The target is a PIN domain nuclease from a Cyanophyceae toxin-antitoxin system.

Target sequence: MGISYLIDTHILLWWLFDDPKLHTDCRDIIRNPDHRILVSSASAWEIATKFRMGKLPEAKQLVEQYSQILHQAKFIELAITTAHALRAGGLPIAAILLIA

Starting minibinder sequence: NNTRTETYPSTYDDDDILVTEQIEVEVDEDDEDAEAVAHLKALRINAKVQKAIAKVKKKNKKASKKDLKKLIKKEIKRVLKKAKKKRKNQ

Predicted complex (target, then binder):
């Protein structure tokens, strides 16, 4: 049974940009092919906002090709949609945020 | 000898300044993930390029657009040359 990890924006950026701030233990977790690495849609907003403010110029390509890059990294995007929140018997927001 | 070179543009387009240079990456043709590896390598190089350009802009806020374009083009080439040296030393 594989383990699922939700990574925050800093860990996502450090992995993608090969930043030494990412500790070896975290790097080993993300590298393990048996692990499912989940990324919240909130990270896309945070990255795009910082890029537009000029605080994250290195993210230009990432902002332009976000979903493609995450897919190539084998990361799973978590999205919380209004449709899920409004459907009778739909997923509650808390259930979508529960991580392995 | 079973490698191929993939080419990716590194473009700066802001404030009527347009500069494009090419990122070259080598990937193992026998690697089933070769395309993803090439894109990750290009992303990492382009991230360094964009960060270096931001520093050039910050240090040269009063430069003319012509002078700034020249400085940016030079800096992009410097970063790409450094990345090429690292690749050959692997």
């Amino acid at each position: 049974m594989g383990i699922s990890y939700l990574i925050d924006t800093h860990i996502l950026l450090w992995w993608l940009f090969d930043d030494p701030k990412l500790h070896t233990d975290c790097r080993d977790i993300i590298r393990n092919p048996d692990h499912r690495i989940l990324v919240s849609s909130a990270s896309a907003w945070e990255i795009a906002t910082k890029f537009r403010m000029g605080k994250l110029p290195e993210a230009k390509q990432l902002v332009e090709q976000y979903s493609q890059i995450l897919h190539q990294a084998k990361f799973i995007e978590l999205a919380i949609t209004t449709a899920h929140a409004l459907r009778a018997g739909g997923l509650p927001i808390a259930a979508i945020l529960l991580i392995a | 000898n079973n490698t191929r070179t993939e080419t990716y543009p590194s473009t700066y387009d802001d404030d009527d300044i347009l500069v494009t240079e090419q990122i070259e990456v080598e990937v193992d043709e026998d690697d089933e993930d070769a395309e993803a590896v090439a894109h990750l390598k290009a992303l990492r190089i382009n991230a360094k390029v964009q960060k270096a350009i931001a520093k050039v802009k910050k240090k040269n806020k009063k430069a003319s657009k012509k002078d700034l374009k020249k400085l940016i083009k030079k800096e992009i080439k410097r970063v790409l040359k450094k990345a090429k040296k690292k690749r050959k030393n692997q």

All structures and binding effects described here are computed, and none has been measured.

The first design carries K51E, and predicted affinity decreases relative to the starting binder, which remains the incumbent. K51, in the binder's first helix, lies against target E58. The variant has no reliable pose, but a likely cause is repulsion between the new glutamate and E58.

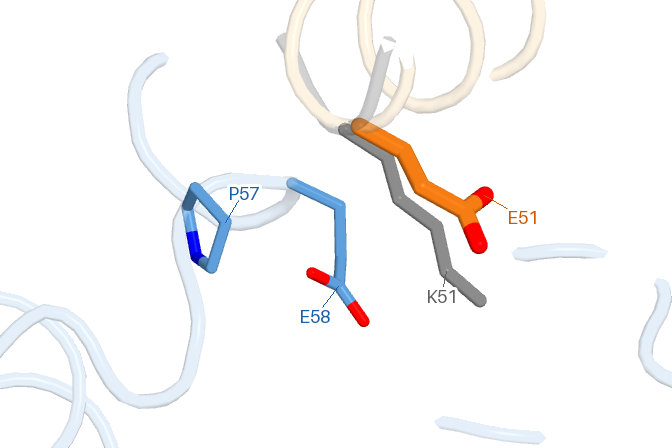
K51E is overlaid on the incumbent's pose near target P57 and E58, with the old side chain gray, the new one orange and target residues blue. In every panel, a dashed line is a polar contact in that particular model; the text counts only contacts that most of the models share.

N46H is computed to be unfavorable. In the incumbent, this first-helix asparagine hydrogen-bonds to target Q61. A bulkier histidine ring may fit poorly there, although the new complex is too uncertain to show this.

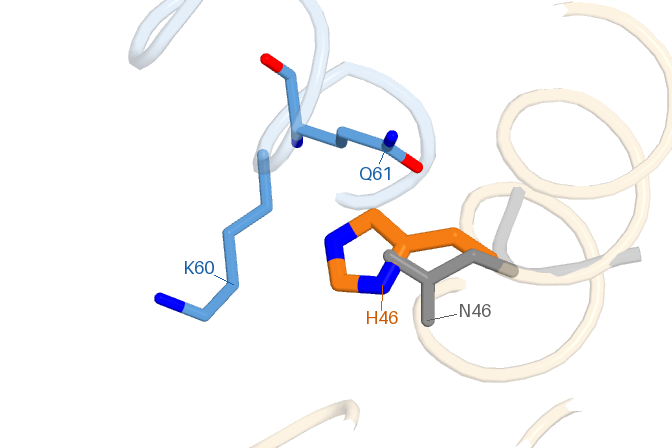
N46H is overlaid on the incumbent's pose beside target K60 and Q61.

With R44M, predicted affinity decreases. R44 reaches from the first helix to hydrogen-bond with the backbone of target W15 and L16, and also touches F17 and D18. The methionine side chain cannot donate those bonds, which may explain why no dependable pose emerges.

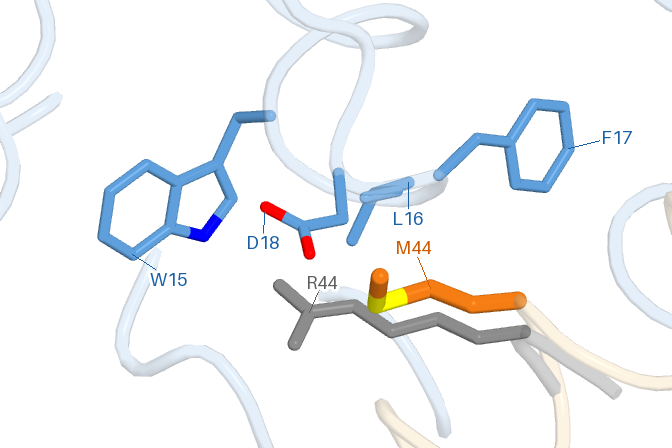
R44M is superimposed near target W15, L16, F17 and D18.

Combining D33L, L40Y and K51I is computed to be unfavorable. Binder loop residue D33 forms a salt bridge with target K74, while L40 and K51 contact target L16 and E58, respectively. Leucine cannot keep the bridge, but the pose is unresolved and no single edit can be blamed.

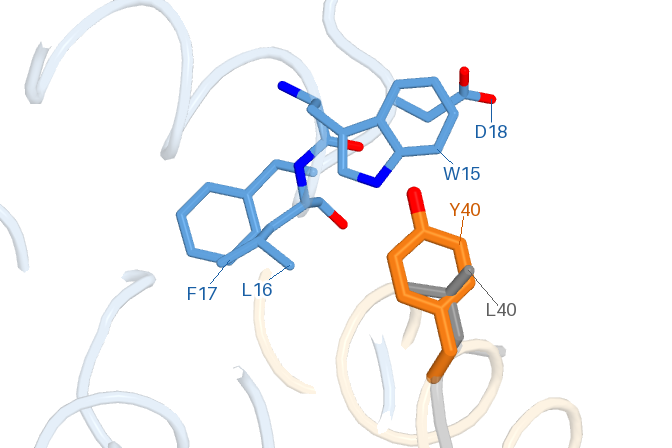
L40Y is superimposed near target W15, L16, F17 and D18.

Predicted affinity decreases with Q50E. First-helix Q50 rests against target K60, so a negative charge might seem suitable. Nearby target E58 could oppose it, but the variant cannot be placed reliably and the contacts leave the result unexplained.

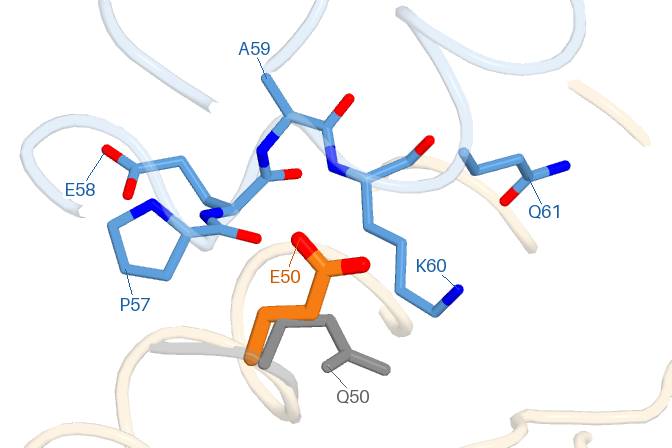
Q50E is overlaid beside target residues P57 through Q61.

The next design joins H39A, L43W and R44Q, and predicted affinity decreases. In the incumbent's first helix, H39 hydrogen-bonds to target Q72, and L43 sits against target F17, Q61 and I69. Both change along with the backbone-binding R44, and the uncertain pose leaves their effects inseparable.

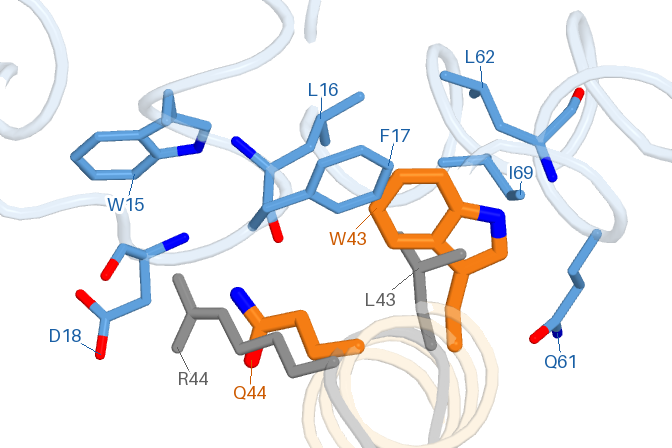
L43W and R44Q are superimposed among target W15 through D18, Q61, L62 and I69.

Together, R44V, Q50S and K51N are computed to be unfavorable. All three shorten binder side chains, plausibly withdrawing them from the target's W15 and L16 backbone, K60 and E58, respectively. No trustworthy pose is available to confirm this.

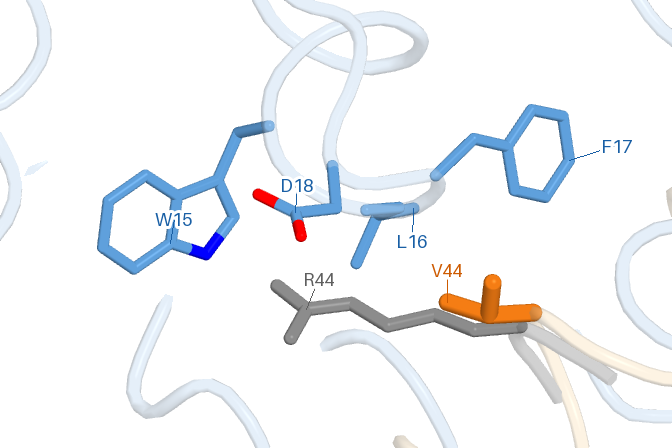
R44V is overlaid near target W15, L16, F17 and D18.

For D33P, H39M and A47I, predicted affinity decreases. The original residues supply the salt bridge to target K74, the hydrogen bond to Q72, and packing against F17 and E58. Lost polar contacts or crowding at binder position 47 could contribute, but the new arrangement is uncertain.

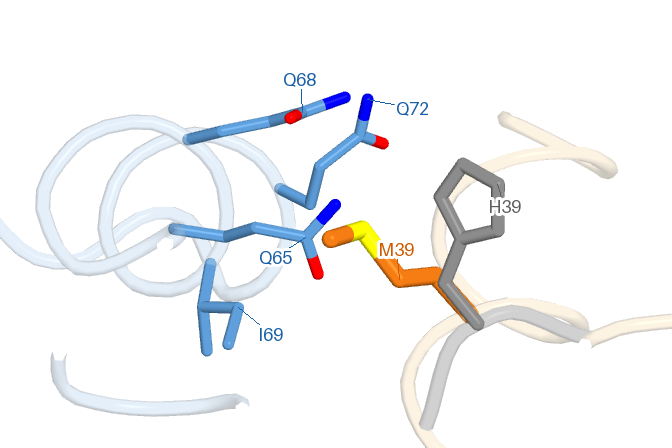
H39M is shown with target Q65, Q68, I69 and Q72.

A47N alone is computed to be unfavorable. The methyl group of first-helix A47 lies against target F17 and E58. The variant has no clear pose, but a larger, polar amide probably suits this spot beside an aromatic ring less well.

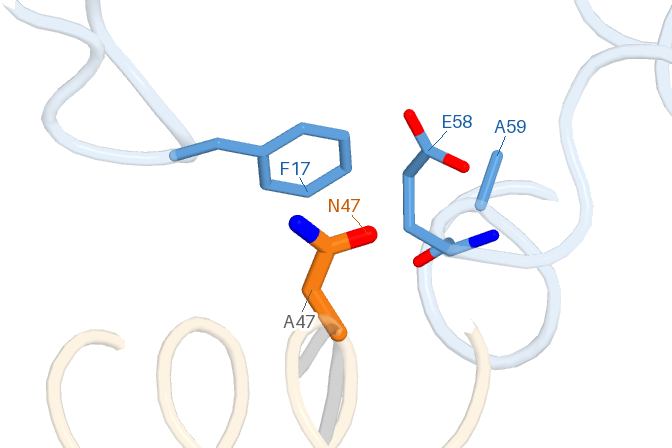
A47N is superimposed beside target F17, E58 and A59.

Predicted affinity also decreases with A47S. Serine adds only a hydroxyl to the side chain facing target F17 and E58, yet the pose becomes unreliable. This suggests that polarity is costly here even with little added bulk, though serine's weaker helix preference may also matter.

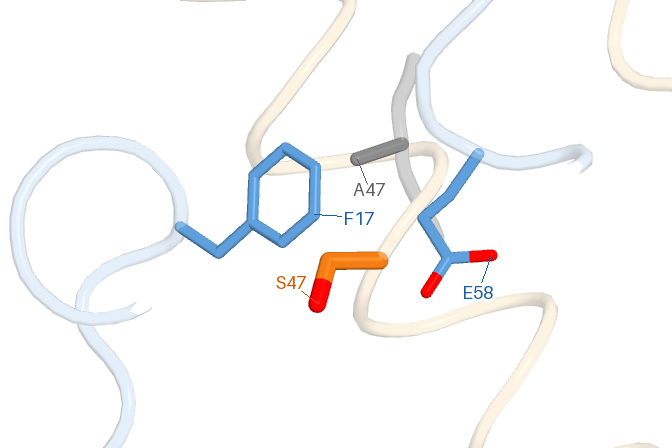
A47S is shown with target F17 and E58.

The edit A42L is computed to be unfavorable. A42, in the first helix, only grazes target Q61. Leucine offers more surface for packing, but the design yields no settled pose, and the slight original contact does not explain why.

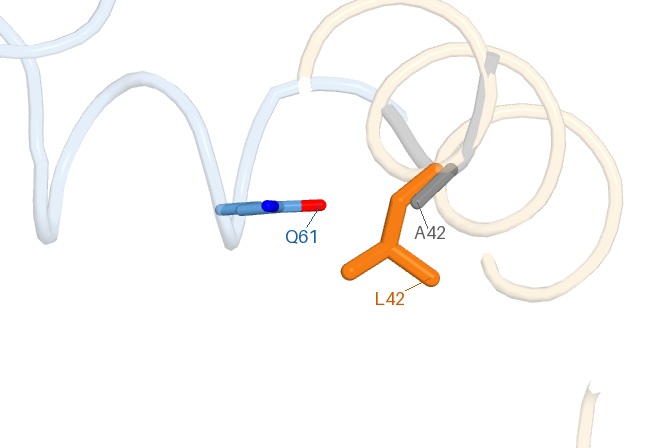
A42L is overlaid next to target Q61.

When L43V, R44M and K51W are combined, predicted affinity decreases. Valine has less reach toward target F17 and I69, and tryptophan removes the positive charge beside target E58. The pose is uncertain, and since R44M is unfavorable alone, the design says little about the other two edits.

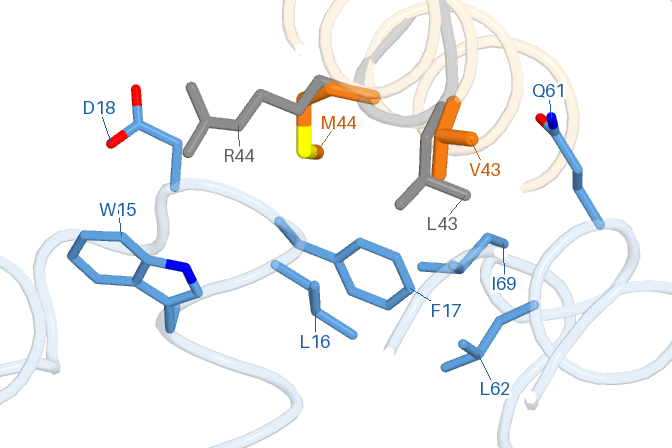
R44M and L43V are superimposed among target W15 through D18, Q61, L62 and I69.

A design with A36Y, R44V and Q50I is computed to be unfavorable. A large ring replaces first-helix A36, which just brushes target Q72, and isoleucine replaces the glutamine beside target K60. Losing R44's hydrogen bonds is again a plausible cause, though the new contacts cannot be established.

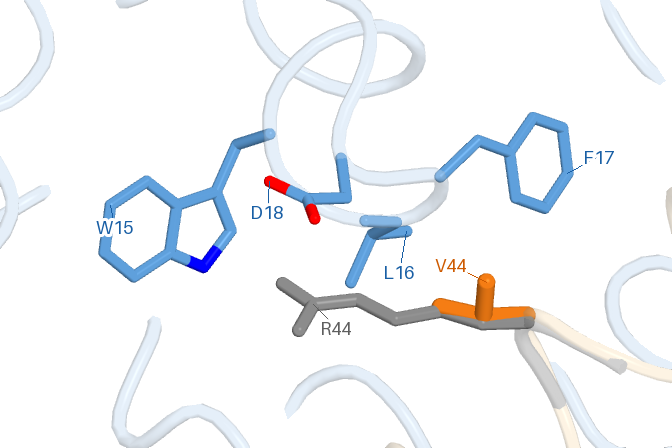
R44V is superimposed beside target residues W15 through D18.

With L43R, A47H and K51Y, predicted affinity decreases. Charged or polar groups replace binder residues that lie against target F17, and tyrosine replaces the lysine at target E58. No reliable pose results, perhaps because the surface around F17 prefers nonpolar partners.

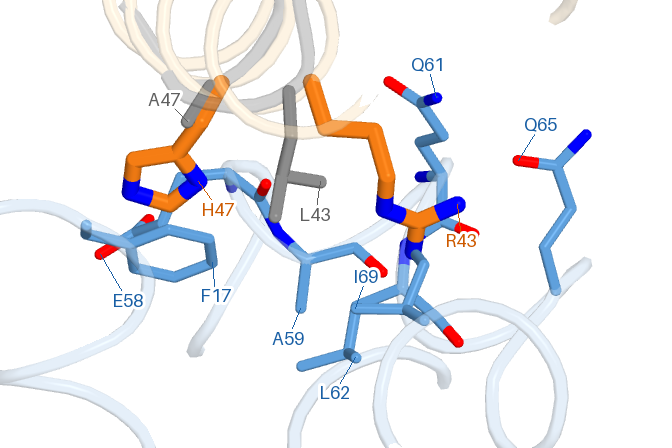
L43R and A47H are overlaid among target residues including F17, E58, Q61 and I69.

With L43F, predicted affinity increases greatly. Phenylalanine keeps leucine's contacts with target F17, Q61 and I69 and also reaches L16 and L62. Its flat, nonpolar ring appears to fill this largely hydrophobic patch between target helices more completely. The gain comes even though binder H39 loses its hydrogen bond to target Q72. This design becomes the incumbent.

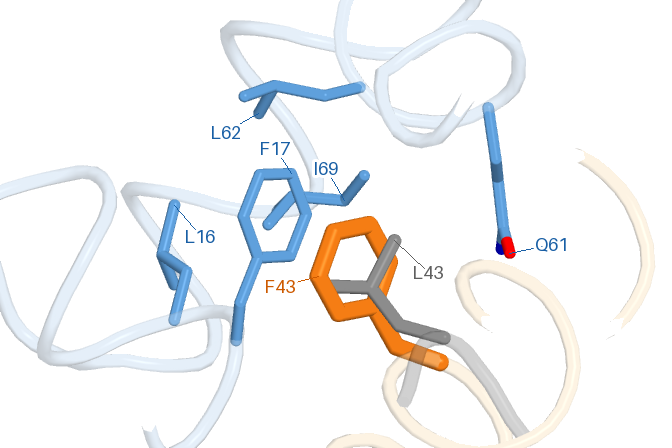
L43F is shown with target L16, F17, Q61, L62 and I69.

Adding S10F, A36S and H39F to the L43F design is computed to be favorable. S36 gains a hydrogen bond to target Q72, which alanine scarcely reaches. F39 keeps histidine's contact with Q72 and extends along the target helix to Q68 and I69. Position 10, in the binder's first strand, makes no persistent target contact before or after.

Elsewhere, binder L40 gains contact with target Q72 and A73, R44 loses contact with target F17, and N46 trades its hydrogen bond to target Q61 for packing. The new hydroxyl and the broader aromatic contact are plausible sources of the gain, but neither is tested alone. All three edits pass into the new incumbent.

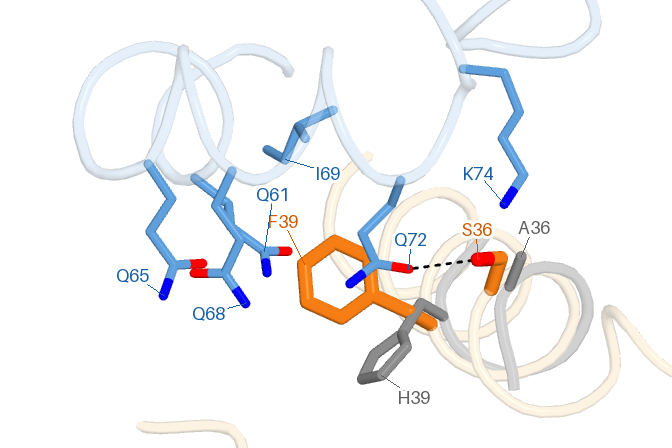
H39F and A36S are shown with target residues including Q68, I69 and Q72.

N2S, L18T and D67K leave predicted affinity essentially unchanged. They sit in a binder loop, the second strand and the second helix, respectively, and neither the old nor the new residues steadily touch the target. Binder R44 regains contact with target F17 without evident benefit, and the incumbent is retained.

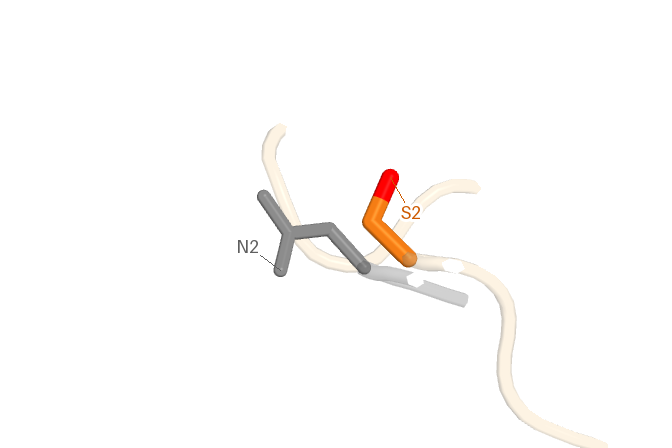
N2S is shown with no target residue close enough to draw.

The best design overall carries S10F, A36S, H39F and L43F. Its predicted affinity is much higher than that of the starting binder, and its interface is modelled with confidence.

Final sequence: NNTRTETYPFTYDDDDILVTEQIEVEVDEDDEDAESVAFLKAFRINAKVQKAIAKVKKKNKKASKKDLKKLIKKEIKRVLKKAKKKRKNQ

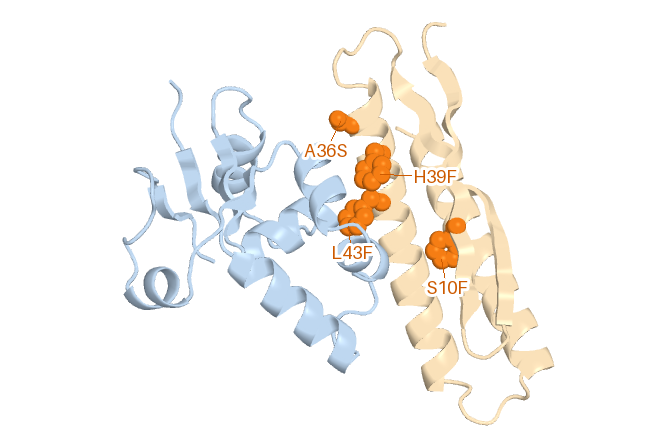
The whole final complex is shown with the target pale blue, the binder pale orange and side chains that differ from the start as orange spheres.

Against this target, the predictions favor a binder helix with a nonpolar center and polar contacts around it. The clearest preference is for phenylalanine at binder position 43, against target L16, F17, Q61, L62 and I69. Tryptophan, valine and arginine there appear only in unfavorable combinations, so their individual effects are unknown. Phenylalanine at 39 and a small hydrogen-bonding serine at 36, both facing target Q72, are favored as part of a set that includes S10F.

The predictions also favor keeping binder R44 to bond with the target backbone, a small nonpolar alanine at 47 beside target F17, and N46, Q50 and K51 against target Q61, K60 and E58. The D33 salt bridge and L40 packing persist in the best design, though neither is tested separately. Edits to avoid include glutamate at 50 or 51, polar side chains at 47, histidine at 46, leucine at 42 and replacement of R44. The design edited only away from the interface brings no predicted gain.